Scientist: The target is the hydrogenase assembly protein HypC from Bacillota: MCLAVPLKITEINGNDALAEIEGVKRKIRVDFIENPSVGDYVIVHAGFAIEKLEEEHALENLKLIKEVTDALESI

The starting minibinder is: PSLKDEIRELADMLAAAGGPESEEIRRGVERFLEAIDDSDPRVPRLYRLLKRLVRQQRRIYARIRGIAEAADNQ

All structures and outcomes here are computed predictions, with no experimental confirmation.

In the first trial, are the binder mutations E24R and E69Y bad news for predicted binding?

Colleague: Neither good nor bad, so the starting design remains the current lead. Neither glutamate has a steady contact. R24 adds a salt bridge to target E73, while Y69 finds no partner.

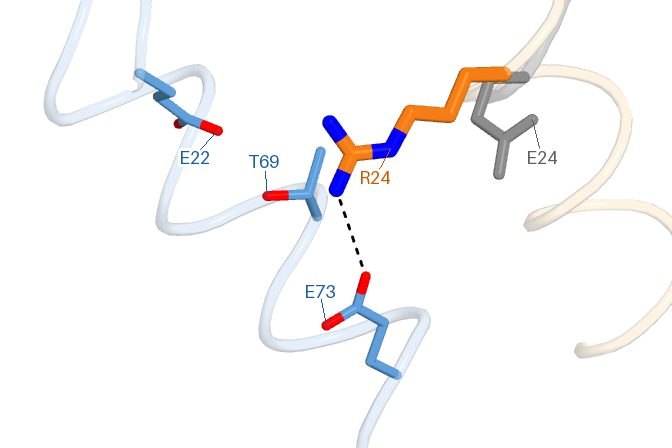
E24R near target E22, T69 and E73, with the old side chain gray, the new one orange and target residues blue. Each close-up shows one of several predicted models, with close polar atoms joined by dashes; some don't hold up in repeat predictions, and the text doesn't count them.

Scientist: Do L14N, A16M, A17I and L46P make this a weaker binder?

Colleague: Yes, far weaker in the prediction, with no reliable pose. Originally, binder A17 hydrogen-bonds to target M1, backbone to backbone, and binder L46 rests against target L72. Proline may disrupt helix 3, though any of the mutations could contribute.

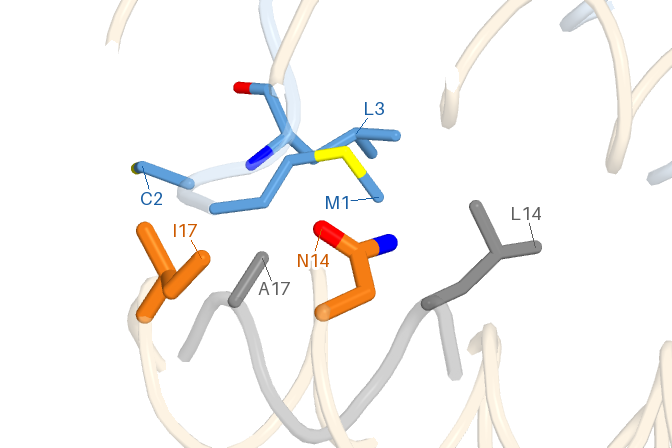
A17I and L14N, overlaid on the earlier pose, beside target M1, C2 and L3.

Scientist: True or false: S22R, R31E, R42D and R58L change binding very little.

Colleague: False; predicted binding deteriorates sharply, leaving the pose uncertain. Arginine may crowd target L3 where the small S22 fits, and aspartate cannot donate R42's hydrogen bond to the backbone of target S74.

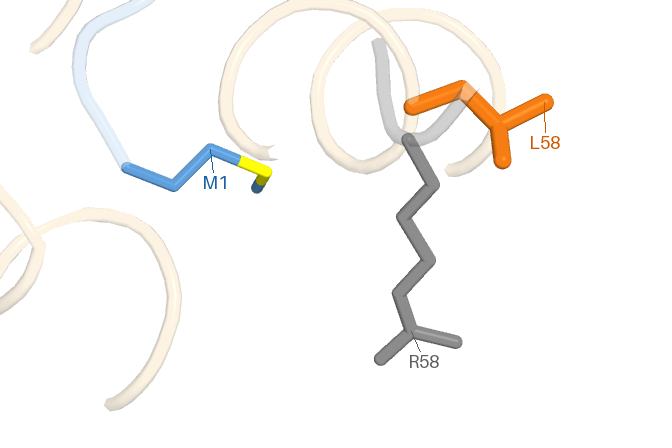
R58L, overlaid on the earlier pose, beside target M1.

Scientist: How would you characterise the impact of M13L, A17G and E24R on the bound state?

Colleague: Its predicted stability is about the same, so none is kept. G17 retains the backbone bond to target M1 but loses alanine's packing. R24 pairs with target E22 and E73 and touches T69, so gains and losses may cancel.

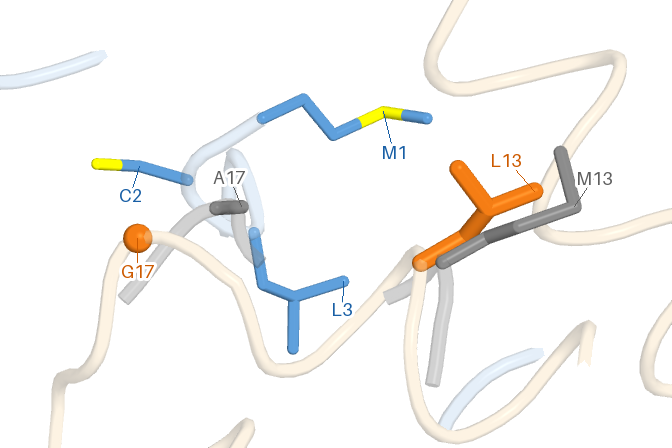
A17G and M13L beside target M1, C2 and L3.

Scientist: Assume G18A, I25V, F32Y and A35M are introduced. Is binding predicted to drop?

Colleague: Yes, steeply, and no dependable pose emerges. Binder F32 lies against target L72 and I75, a greasy patch that may not accept tyrosine's hydroxyl. Replacing G18 could also strain the binder loop beside the target's N-terminus.

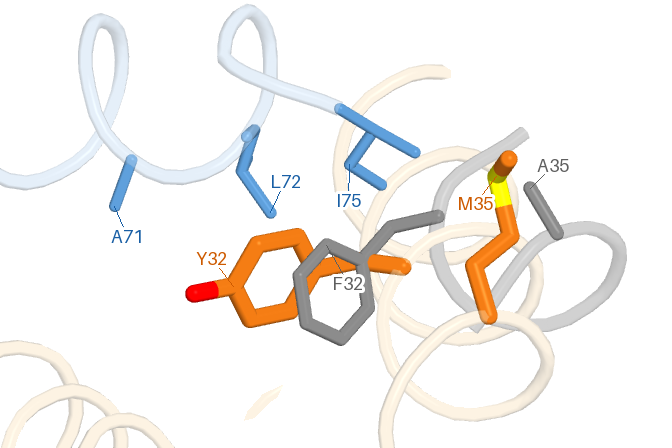
F32Y and A35M near target A71, L72 and I75.

Scientist: Does the variant with M13L, E21I, E24R and A68P retain less affinity than the current lead?

Colleague: No, it is predicted to hold more, and becomes the current lead. I21 gives up glutamate's salt bridge to target R26 but offers a hydrophobic partner to target L3 and V5. R24 meets target T69 and E73, while L13 and P68 make no steady contact. Since M13L and E24R also appear in neutral trials, E21I is a plausible cause, though it is not isolated.

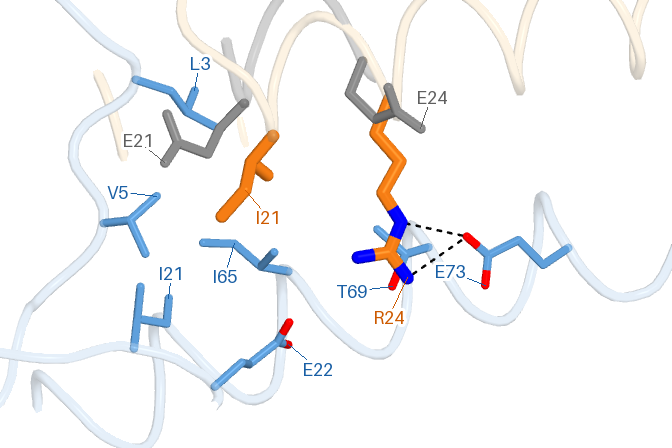
E21I and E24R among target L3, V5, T69, E73 and their neighbours.

Scientist: Are I25T, L49D and Q57V bad news for binding?

Colleague: Yes, very bad in the prediction, with no trustworthy pose. Threonine brings polarity to where I25 meets target V68 and L72, and aspartate may repel target E67, which L49 touches. Valine also cannot make Q57's hydrogen bond to the backbone of target A4.

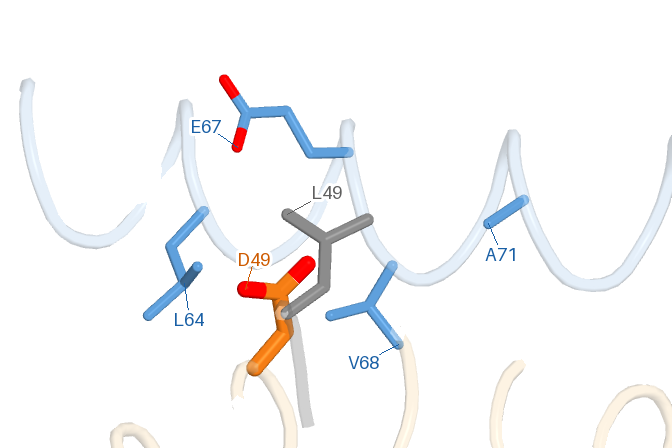
L49D near target L64, E67, V68 and A71.

Scientist: Do G19Y, R31L, I60W and R63D weaken the binder?

Colleague: Yes, it is predicted to be weaker. Y19 gains contact with target V5, L7 and R26, and W60 reaches target L53 and N61, but the pose shifts and binder A17 and I21 lose their packing against target L3. D63 also replaces a salt bridge to target E51 with a likely repulsion.

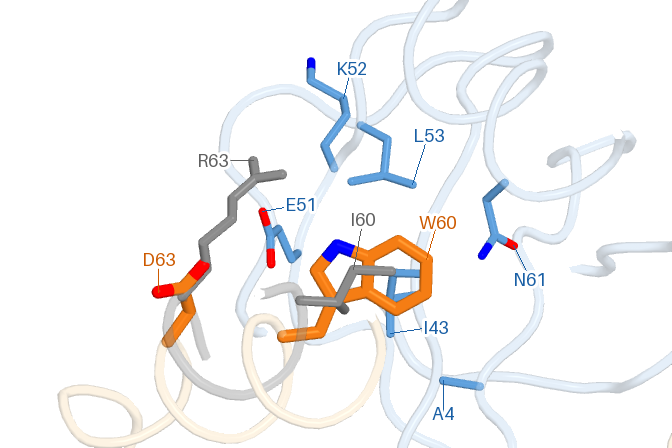
I60W and R63D near target A4, I43, E51, L53 and N61.

Scientist: True or false: L46F, R52L, R63E and P68K change binding very little.

Colleague: False; modelled binding deteriorates. F46 extends its packing from target L72 to V68 and A71, but binder L52 loses the salt bridge to target E67, and E63 again sets an acid beside target E51. The lost charge pairs probably outweigh the added packing.

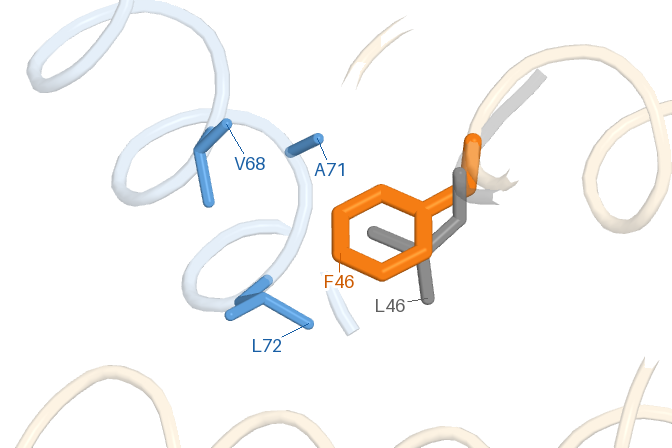
L46F beside target V68, A71 and L72.

Scientist: What do L50K, R52Y, Q56M and I64K do to the bound state?

Colleague: It is predicted to be greatly destabilised, with no credible pose. Tyrosine and methionine cannot reproduce R52's salt bridge to target E67 and Q56's hydrogen bond to target N61. The lysines may also suit the hydrophobic target V68 and I50 poorly.

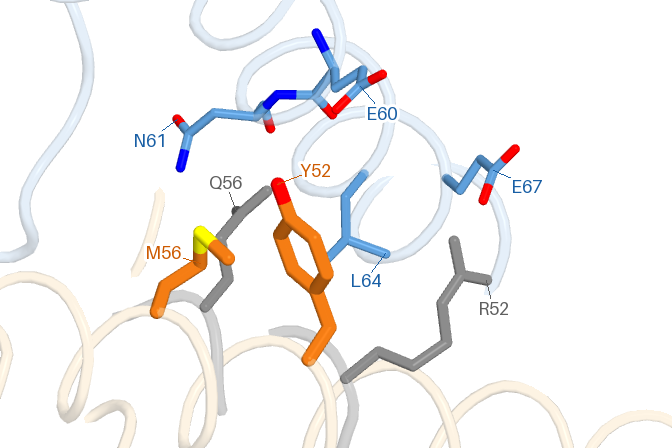
R52Y and Q56M, overlaid on the earlier pose, near target E60, N61, L64 and E67.

Scientist: Suppose A17L and E69Y go in. Is binding predicted to drop?

Colleague: No, it is predicted to rise, and both carry forward. L17 still touches target L3 but loses the backbone bond A17 has with target C2. Y69 has no steady contact, although nearby binder I67 now meets target I50. These contacts do not clearly explain the gain.

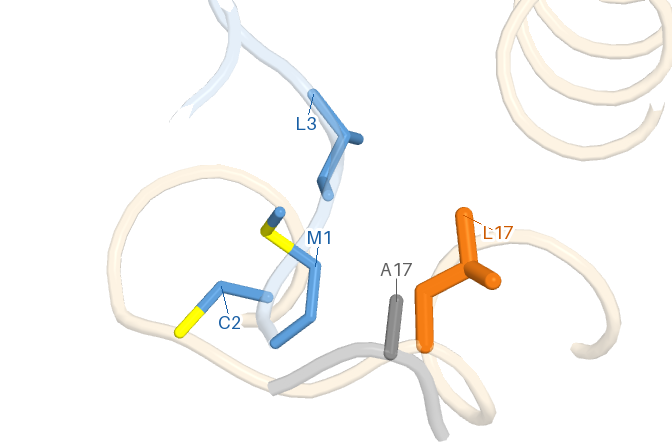
A17L beside target M1, C2 and L3.

Scientist: Does the variant with L17G, S22A and I36L retain less affinity?

Colleague: No, its predicted affinity is higher, making it the current lead. G17 trades packing against target L3 for a backbone bond to target M1, which binder L13 now presses against. A22 keeps serine's contact with target L3, perhaps suiting it better without the hydroxyl, while L36 loosens the contact with target I75. No mutation can take sole credit.

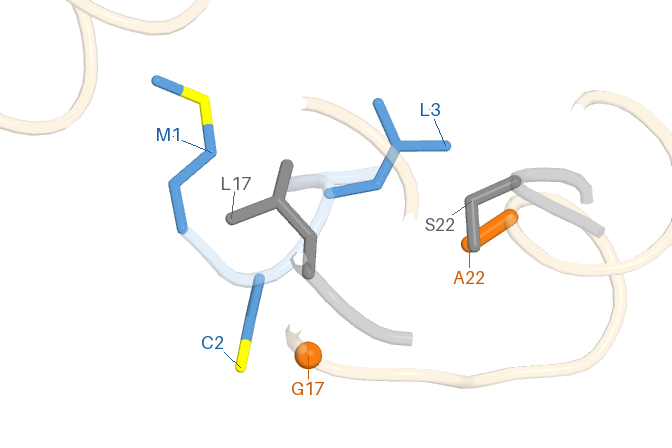
L17G and S22A beside target M1, C2 and L3.

Scientist: Is the pair L49D and Q56R bad news for binding?

Colleague: Yes, predicted binding is far worse. R56 gains a salt bridge to target E60 but loses glutamine's hydrogen bonds to target N61 and the E60 backbone, along with its packing against L64. D49 leaves target E67, perhaps through charge repulsion.

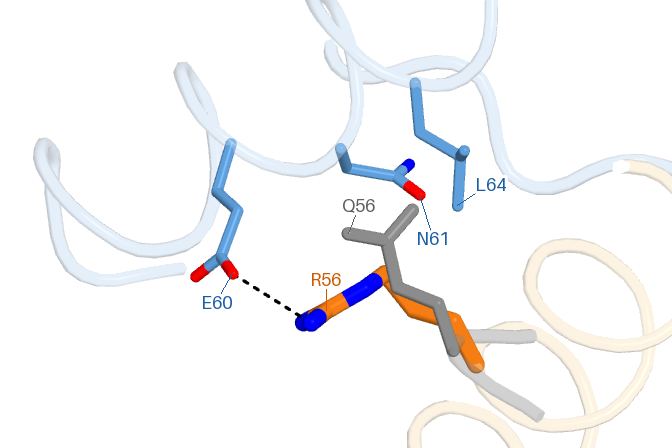
Q56R near target E60, N61 and L64.

Scientist: Do A22W, R52M, Q56L and R58I make a weaker binder?

Colleague: Yes, much weaker by prediction. M52 and L56 still touch the target helix but lose the salt bridge and hydrogen bonds there. Bulky W22 reaches target L3, V5 and I65, apparently displacing binder I21, and binder G17 loses its bond to target M1.

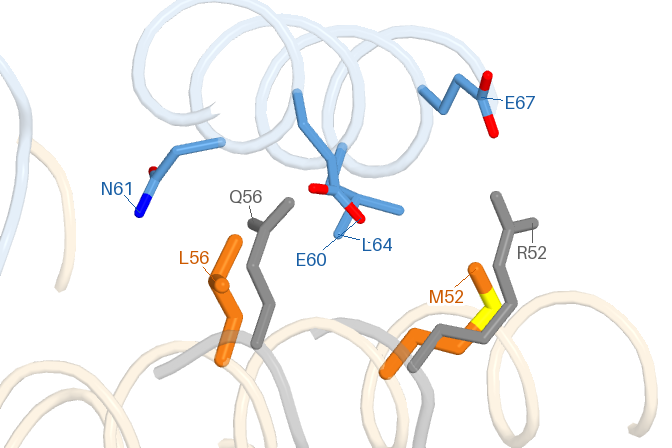
Q56L and R52M near target E60, N61, L64 and E67.

Scientist: True or false: P20R and A70L change binding very little.

Colleague: True, as predicted, so the current lead stays. From positions previously without steady contacts, R20 pairs with target E22 and L70 settles against target H45 and I50. Extra contacts need not bring a gain.

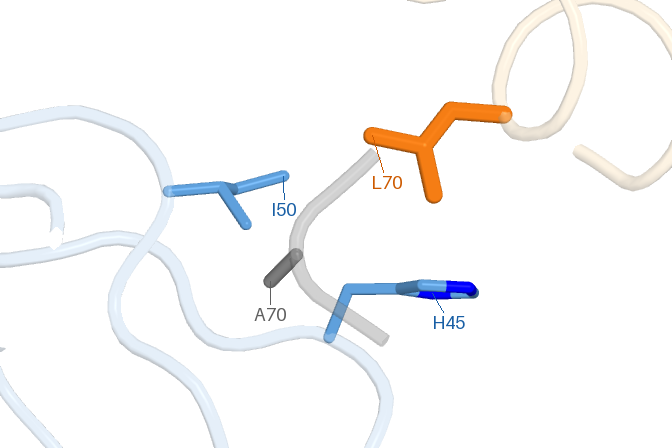
A70L near target H45 and I50, with the old binder overlaid on the new pose.

Scientist: How would you characterise the effect of R45W, Q56L, R58E and Y61L?

Colleague: The modelled bound state is strongly destabilised. W45 gains packing against target A71, and E58 against target M1. However, L56 loses glutamine's hydrogen bonds, and L61 loses tyrosine's bond to the backbone of target C2. Packing seems a poor substitute for these bonds.

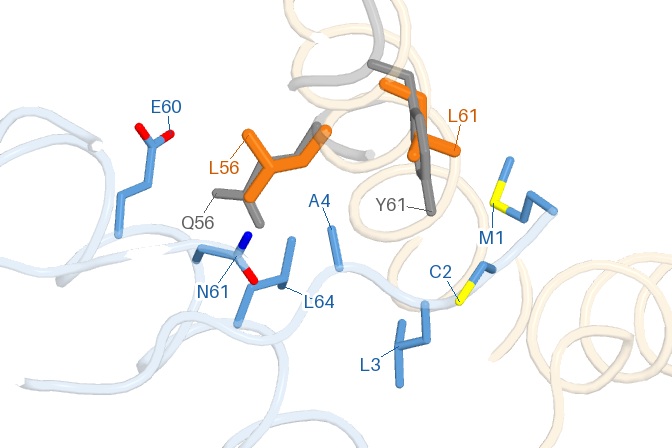
Q56L and Y61L near target M1, C2, E60, N61 and L64.

Scientist: Assume E34A and N73H are introduced. Is binding predicted to drop?

Colleague: No, it is predicted to stay about level, and neither is kept. Binder position 34, in helix 2, and position 73, in the tail, have no steady target contact before or after.

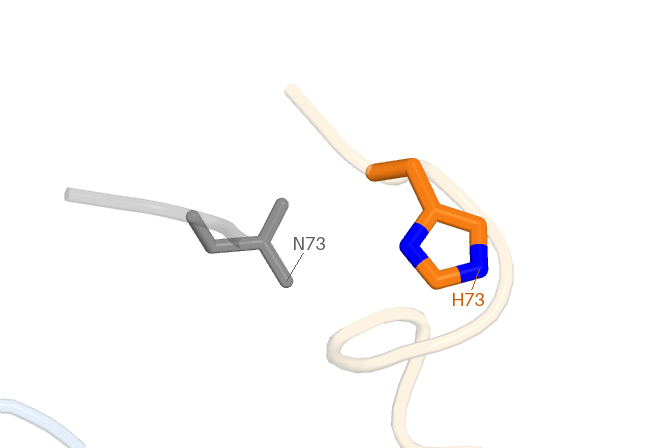
N73H, with the old binder overlaid on the new pose and no target residue close enough to draw.

Scientist: Does the variant with L14K, L49A, R58W and I64H retain less affinity?

Colleague: Yes, far less is predicted. K14 gains backbone bonds to target M1 and L3, and H64 a hydrogen bond to target E51. Yet binder G17 loses its bond to target M1, binder I21 leaves target V5, and A49 no longer reaches target E67. The contacts alone do not explain so large a drop.

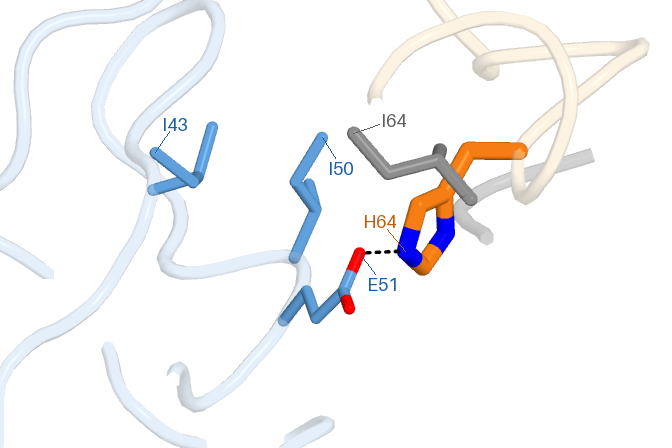
I64H near target I43, I50 and E51.

Scientist: Which design is best overall?

Colleague: The current lead, predicted to bind far better than the start, carries M13L, A17G, E21I, S22A, E24R, I36L, A68P and E69Y: PSLKDEIRELADLLAAGGGPIAERIRRGVERFLEALDDSDPRVPRLYRLLKRLVRQQRRIYARIRGIPYAADNQ

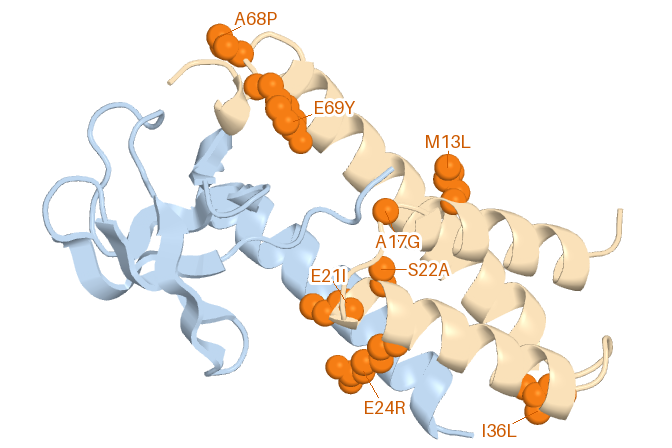
The final complex, with the target pale blue, the binder pale orange and side chains that differ from the start as orange spheres.

Scientist: What does this target want from a binder?

Colleague: At the target's N-terminus, the predictions favor hydrophobic packing from binder L13, I21 and a small A22, plus hydrogen bonds to the target backbone from G17, Q57 and Y61. Along the target's C-terminal helix, they favor nonpolar side chains at binder 25, 29, 32, 46, 49, 50 and 53, a hydrogen-bonding glutamine at 56, and arginines at 24 and 52 facing target E73 and E67. On the target's strands, binder I60, I64 and Y69 supply packing, while R63 pairs with target E51.

They disfavor acids at binder 49 and 63, bulk at 22, and giving up the polar contacts of R52 and Q56. Because the mutations come in groups, each of these preferences is an inference.